# Tuning a minibinder against bacterial Endonuclease V

The starting design is a helical minibinder of 79 residues that lies across a loop-rich surface of bacterial Endonuclease V. All structures here, and every verdict on whether a mutation helps, harms or preserves binding, are computed rather than measured.

Target sequence: MKPLHAWNVGLEEAIQIQEALKNQIILKKTFPKVRTVGGGDAAYSKDGKLLFAAIVVLSFPEMETLDTATADGKTFFPYIPGLLSFREGPILIEAFQRLRSKPDVMIYDGQGLAHPRRMGLASHMGLWLDLPSIGCAKTPLLDGSVSPGPSRGSFEWIRRKGRKVGSVLRTKENVKPLFISPGHRIDFLTSNQLILESCKGFRFPEPLRKAHQLAERIAQVSNPAHRAGL

Starting binder: NEKVIELLRKLIKAHFDGDKKKFLKAYKKLSKYAKENVKSENVVDDLIYWVEALYSEKGPNVTKNDAEIFIEYMERLLQ

Predicted starting complex, target first:
Amino acid sequence: MKPLHAWNVGLEEAIQIQEALKNQIILKKTFPKVRTVGGGDAAYSKDGKLLFAAIVVLSFPEMETLDTATADGKTFFPYIPGLLSFREGPILIEAFQRLRSKPDVMIYDGQGLAHPRRMGLASHMGLWLDLPSIGCAKTPLLDGSVSPGPSRGSFEWIRRKGRKVGSVLRTKENVKPLFISPGHRIDFLTSNQLILESCKGFRFPEPLRKAHQLAERIAQVSNPAHRAGL
Amino acid sequence: NEKVIELLRKLIKAHFDGDKKKFLKAYKKLSKYAKENVKSENVVDDLIYWVEALYSEKGPNVTKNDAEIFIEYMERLLQ
Repeated sequence: MKPLHAWNVGLEEAIQIQEALKNQIILKKTFPKVRTVGGGDAAYSKDGKLLFAAIVVLSFPEMETLDTATADGKTFFPYIPGLLSFREGPILIEAFQRLRSKPDVMIYDGQGLAHPRRMGLASHMGLWLDLPSIGCAKTPLLDGSVSPGPSRGSFEWIRRKGRKVGSVLRTKENVKPLFISPGHRIDFLTSNQLILESCKGFRFPEPLRKAHQLAERIAQVSNPAHRAGL
Repeated sequence: NEKVIELLRKLIKAHFDGDKKKFLKAYKKLSKYAKENVKSENVVDDLIYWVEALYSEKGPNVTKNDAEIFIEYMERLLQ
């Protein structure tokens, strides 16, 4: 992997990096066939001082686990939603580098294009890794989104300032929808389809479910930060 | 500018109090006021994105210290 920038930066520099990178996002499918899909997520220790990243790679469309990788470390960047990649990106990259096989597409718990600078976590990771990526978030965008119909596969576009940035997608009938945005090297409809085809009876796609479960599991078995009563 | 920070602090308090009704009221006031009175569209975009994410964030992801860091950042931008 070739570094695009430093991660250990202040808030103003982080925004300047996002501005410099935003026009490098490719919103066209650049891959012929998907055989594997990855999921990436991070969990926090109870006190929020430690991060536990997990990456899983599943066969597509079977959703069988092919590889997993994890990493843990300290949190150094404040939790600011518009700058989430500067907090979670480094540890997710560390976990990704430990994979034996790269997936064809990555799904992240966060936004892609649906971001003030087109640089949500999924877009930033997609550029850094030069890999097709999708943002799949449970957090609603209050402005510019409309709830889709109740049937699986129903969706409505999310528009900000007249521009399409993602979709509200019903992945499971009569269950809260998800907020989907392309990250890098993928288009809007392909993003929705890959998410739907990665869901196996649950609201969330299997790559994210398994990544979340793994991240949460390693966070639980790690000894919590010891607080000596001094 | 001080009005933006005042509304933002009310919104943050409502979030940590777990009061979604007060949160949404504060959000509507803040969004309307910022869009009408803050010249920089980039600053408004960052503000709105931050507060939207807070609406669905569960407890430990955004701390009170994280919120203070964001308030200080917004104060610098609104000067």

The binder's third helix forms the middle of the interface. Its Tyr49 rests against target Pro81, Gly82, His115 and Pro116, while its acidic residues pair with target Arg117, Arg160 and Lys161. The second helix reaches target Leu142 and Asp143, and the fourth covers target Pro78 to Ile80 along with Leu11, Glu12 and Ile15. Each step mutates the current lead, initially this design, and is compared with it.

## The proline patch and the fourth helix

In step 1, the binder bearing Y49I is predicted to underperform the current lead by a wide margin. Isoleucine keeps target Pro81 and Pro116 and reaches Leu141, but gives up Gly82 and His115. The binder shifts, losing salt bridges to target Arg160 and Lys161. A short, branched side chain seems a poor substitute for the ring.

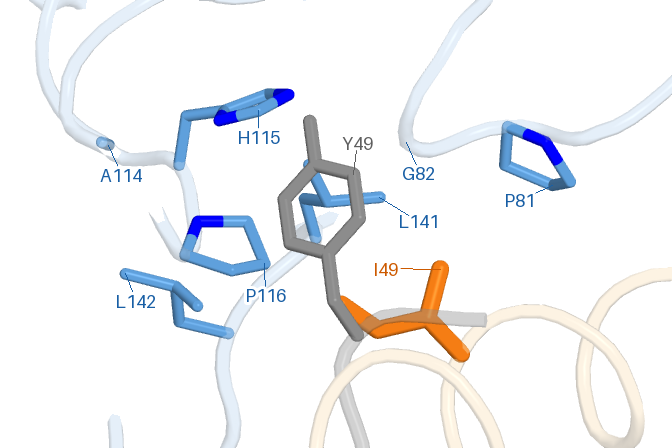
Y49I, with the old side chain gray, the new one orange, and target residues including Pro81, His115 and Pro116 blue. The close-ups each come from a single predicted structure, whose polar contacts are dashed; the discussion ignores those that don't recur across predictions.

Step 2, F70V, is predicted to be binding-neutral. Valine touches target Ile80 as phenylalanine does, so a smaller hydrophobic group appears sufficient. Neutral mutations, like harmful ones, are not carried forward.

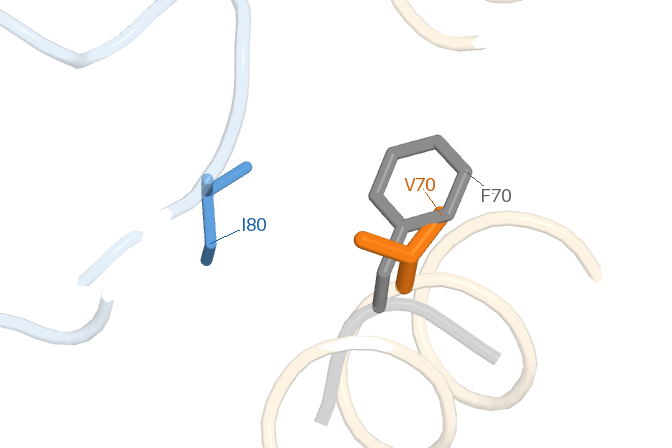
F70V beside target Ile80.

In step 3, the binder with Y49F is a modelled hit comparable to the current lead. Phenylalanine retains all of tyrosine's packing partners and adds target Gln111, suggesting that the ring matters and the hydroxyl is dispensable.

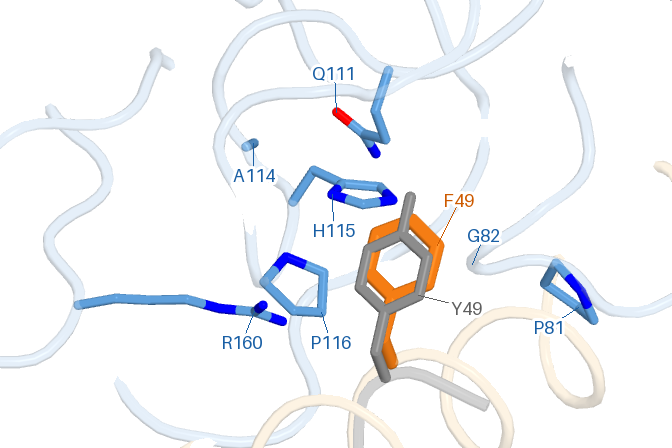
Y49F among target Pro81, Gly82, Gln111, His115 and Pro116.

For R76K, step 4, the computed result is unaltered binding. Either positive side chain forms the salt bridge from the fourth helix to target Glu12.

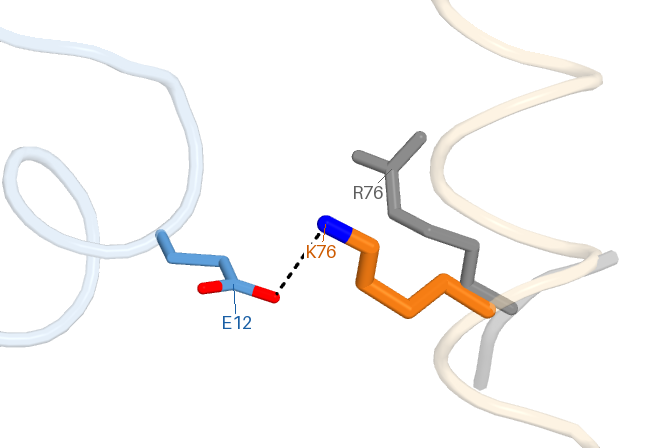
R76K beside target Glu12.

## The third helix and the target's loops

Step 5 places Y49H/E52D in the binder and greatly weakens predicted binding. Binder His49 keeps target Pro81 but trades its other partners for Leu141 and the Pro140 backbone. In the current lead, Glu52 hydrogen-bonds to the backbone of target Leu142 and Asp143 and pairs with Arg160. Aspartate, one carbon shorter, finds no lasting contact, and the binder moves. Either mutation could be responsible.

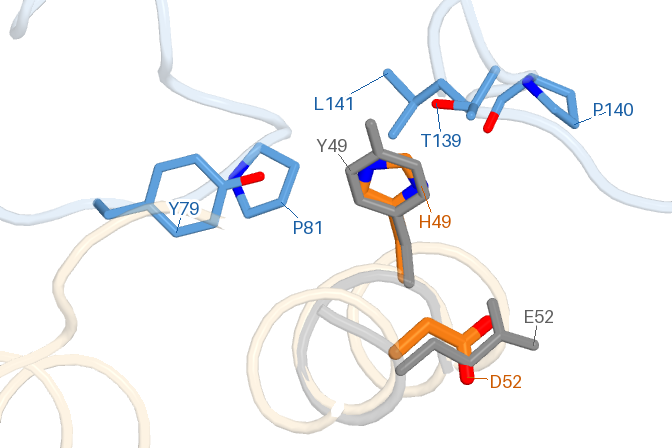
Y49H/E52D near target Pro81, Pro140 and Leu141, with the old binder overlaid on the new pose.

In step 6, the binder bearing V51S/Y55F is predicted to outperform the current lead, and replaces it. Binder Ser51 grazes target Leu142, whereas valine has no consistent partner. Binder Phe55 sits against target Pro140 and Leu142 just as tyrosine does. Dropping a hydroxyl may suit that nonpolar patch, but such similar contacts neither explain the gain nor assign it to one mutation.

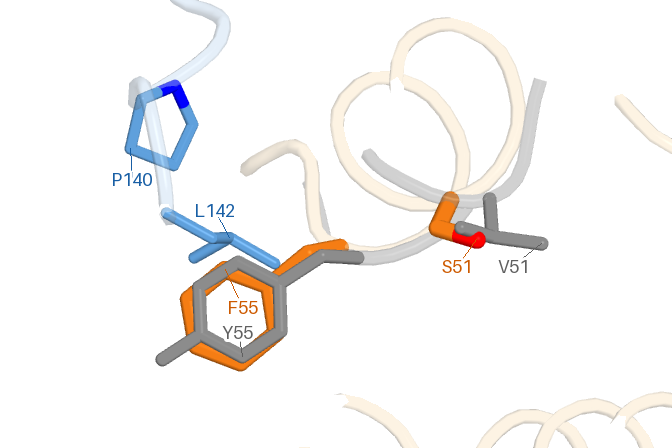
V51S/Y55F beside target Pro140 and Leu142.

Step 7, W50F, is a predicted gain for binding and joins the current lead. Both rings contact target Pro81, so the differences lie elsewhere: binder Ile69 now meets target Ile80, binder Glu41 leans on target Lys161, and binder Lys58 hydrogen-bonds to the backbone of target Asp109. The smaller ring may let the surrounding surfaces settle closer.

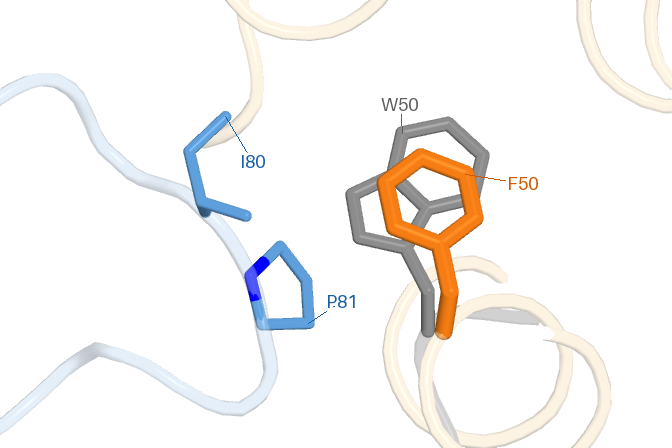
W50F beside target Ile80 and Pro81.

## The second helix and the binder's loop

In step 8, the binder with Y27K/N42K is a far weaker predicted hit than the current lead. Binder Tyr27, on the second helix, lies against target Leu142 and hydrogen-bonds to Asp143; lysine does neither. Binder position 42 exchanges a glancing contact with target Glu19 for equally faint ones with Ile15 and Arg117, where like charges may repel. Binder Glu52 also loses its bonds to target Leu142 and Arg160.

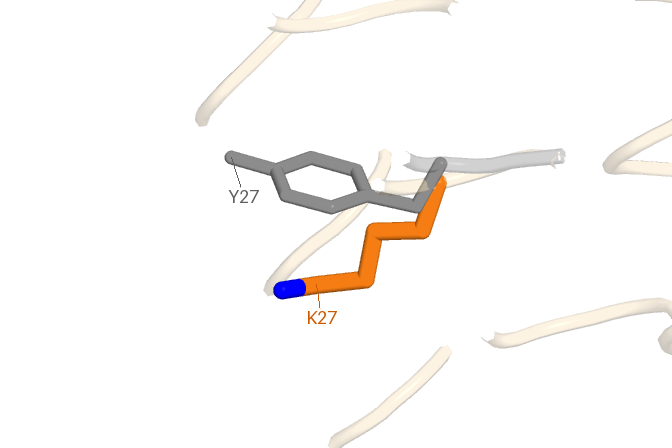
Y27K, with the old binder overlaid on the new pose and no target residue near enough to draw.

For Y27K/K58N, step 9, computed binding is much weaker. Binder Lys27 again lacks a partner, and the binder changes position. In its loop, Asn58 touches target Lys138 but forfeits lysine's salt bridge and hydrogen bond to target Asp109. Suspicion falls on Y27K, shared with the previous step, although neither step isolates it.

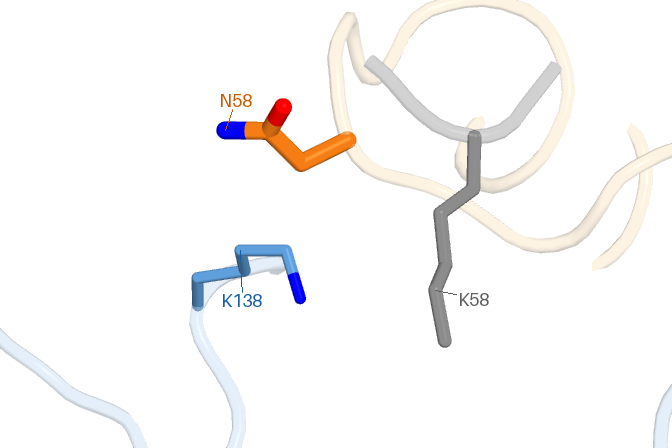
K58N beside target Lys138, with the old binder overlaid on the new pose.

Step 10 introduces Y49Q/N61F, which sharply weakens modelled binding. Of the ring's partners, binder Gln49 keeps only target Pro81, while picking up Leu141. Binder position 61 leaves target Tyr79 for Tyr44, Asp47 and Gly48, and in the shifted pose binder Tyr27 loses its hold. New contacts need not compensate for those they displace.

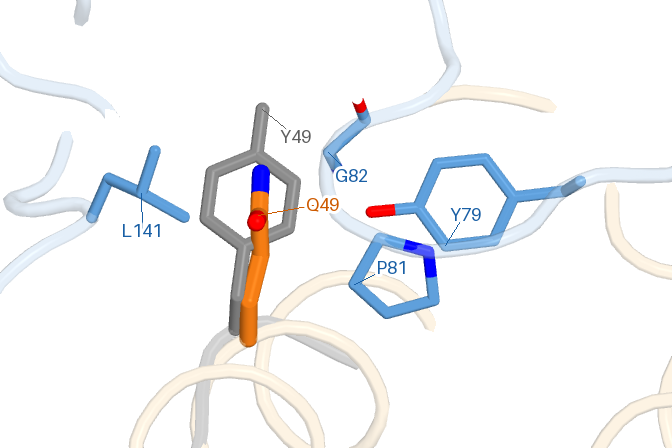
Y49Q near target Tyr79, Pro81, Gly82 and Leu141, with the old binder overlaid on the new pose.

In step 11, the binder bearing Y27E/K58W is predicted to underperform the current lead. Binder Glu27 still touches target Leu142 but lacks the hydrogen bond to Asp143. Binder Trp58 spreads over target Tyr79, Asp109 and Gly110 at the cost of lysine's salt bridge. Neighbouring binder Glu57 leaves target Lys176 and approaches Asp109, probably an unfavourable meeting of negative charges.

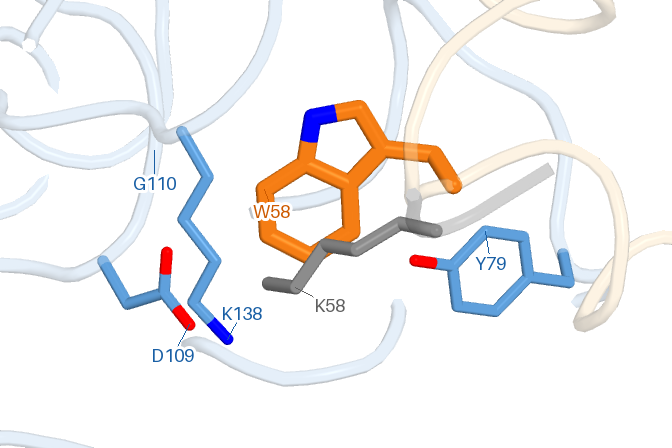
K58W among target Tyr79, Asp109, Gly110 and Lys138.

## Around target Tyr79 and Ile15

Step 12, A53Y/L77R, is a computed gain for binding, and both mutations are carried forward. Binder Ala53 reaches only target Pro81, whereas tyrosine also covers Leu84 and Tyr79 and hydrogen-bonds to the latter. Binder Arg77 replaces a leucine with no regular target contact and sits near the like charge of target Arg117. Meanwhile, binder Asn42 gains hydrogen bonds to target Glu19 and Arg117. Filling space with tyrosine is the likelier benefit, though the pair is not separated.

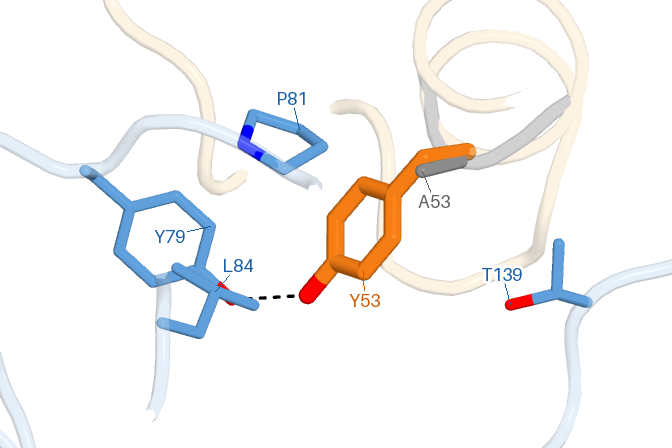
A53Y among target Tyr79, Pro81, Leu84 and Thr139.

In step 13, the binder with Y73L is a stronger predicted hit and becomes the current lead. Leucine meets the same target residues as tyrosine: Leu11, Glu12 and Ile15. Binder Arg77 now rests on target Ile15, and binder Asn42 bonds to the backbone of target Pro116. A compact aliphatic group may fit this helical surface more snugly.

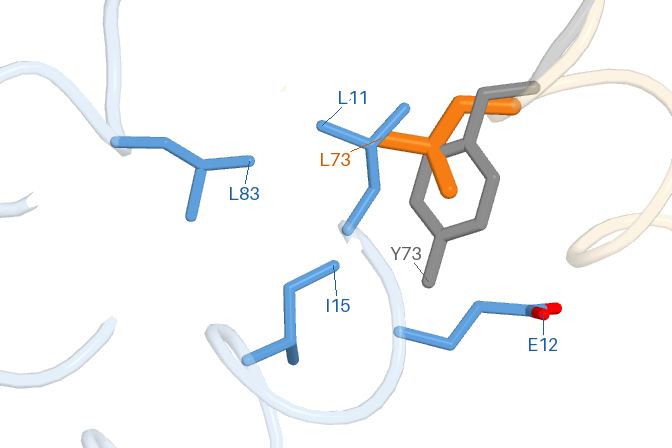
Y73L against target Leu11, Glu12, Ile15 and Leu83.

## The centre and its charged rim

For E41K/Y49A, step 14, computed binding is far weaker. The variant cannot be placed reliably on the target, so its contacts are unknown. It removes the central ring and reverses a charge that pairs with target Lys161, and both changes plausibly hurt.

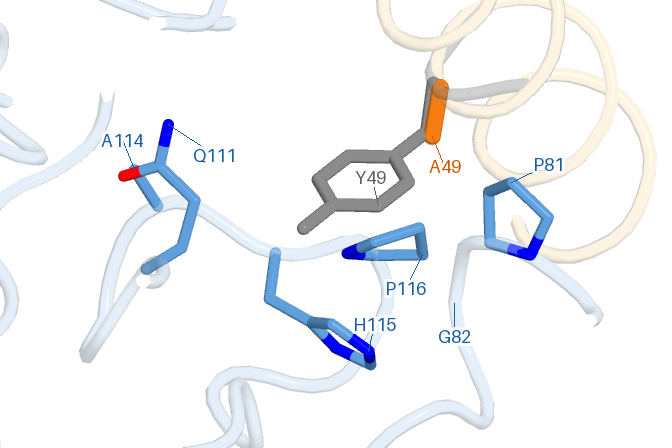
Y49A overlaid on the earlier design's pose, near target Pro81, Gln111, His115 and Pro116.

Step 15 makes Y27N/F50Y, which leaves predicted binding about as it is. Binder Tyr50 keeps phenylalanine's contact with target Pro81. Binder Asn27 only brushes target Leu142 and loses the bond to Asp143. Unless F50Y compensates, binder Tyr27 is therefore replaceable, and the earlier losses may reflect charge at that position or the accompanying mutations.

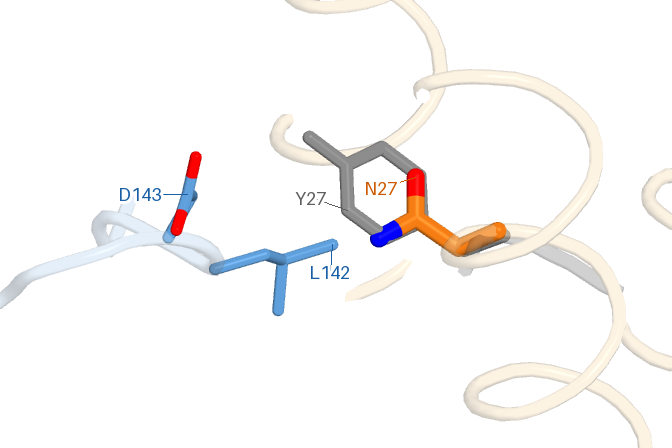
Y27N beside target Leu142 and Asp143.

In step 16, the binder bearing E57D is expected to perform like the current lead. The shorter loop residue gives up salt bridges to target Lys176 and Arg203 and scarcely reaches Lys138, while binder Phe55 picks up target Pro140. Those bridges may contribute little, as is common where water competes for charged groups.

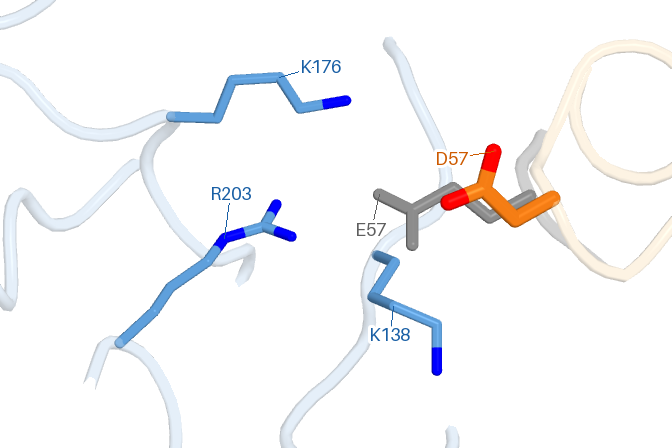
E57D near target Lys138, Lys176 and Arg203.

## The whole interface

The best design is the lead from step 13, carrying W50F/V51S/A53Y/Y55F/Y73L/L77R. It is predicted to bind far better than the start, with a confidently modelled interface.

Final binder: NEKVIELLRKLIKAHFDGDKKKFLKAYKKLSKYAKENVKSENVVDDLIYFSEYLFSEKGPNVTKNDAEIFIELMERRLQ

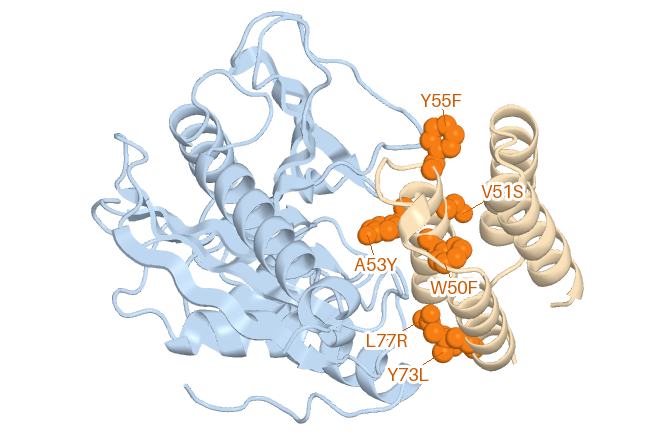
The final complex, with the target pale blue, the binder pale orange, and side chains that differ from the start as orange spheres.

The predictions favor tyrosine or phenylalanine at binder position 49, against target Pro81, Gly82, His115 and Pro116. Every variant with another residue there fares much worse, although only isoleucine is tested alone. Around that ring, they favor phenylalanine over tryptophan at binder position 50 and leucine over tyrosine at 73. Binder Tyr53, facing target Tyr79, and binder Phe55, facing target Leu142, are each supported as half of a pair.

The favored designs also keep acidic binder residues at 41, 45, 46 and 52 opposite the target's basic side chains, and lysine at 58 opposite target Asp109. Binder positions 57, 70 and 76 tolerate the like-for-like swaps tried. On the less certain evidence of paired mutations, the predictions argue against charge at binder position 27, shortening Glu52 and replacing Lys58. Above all, they argue against giving up the six-membered ring at position 49.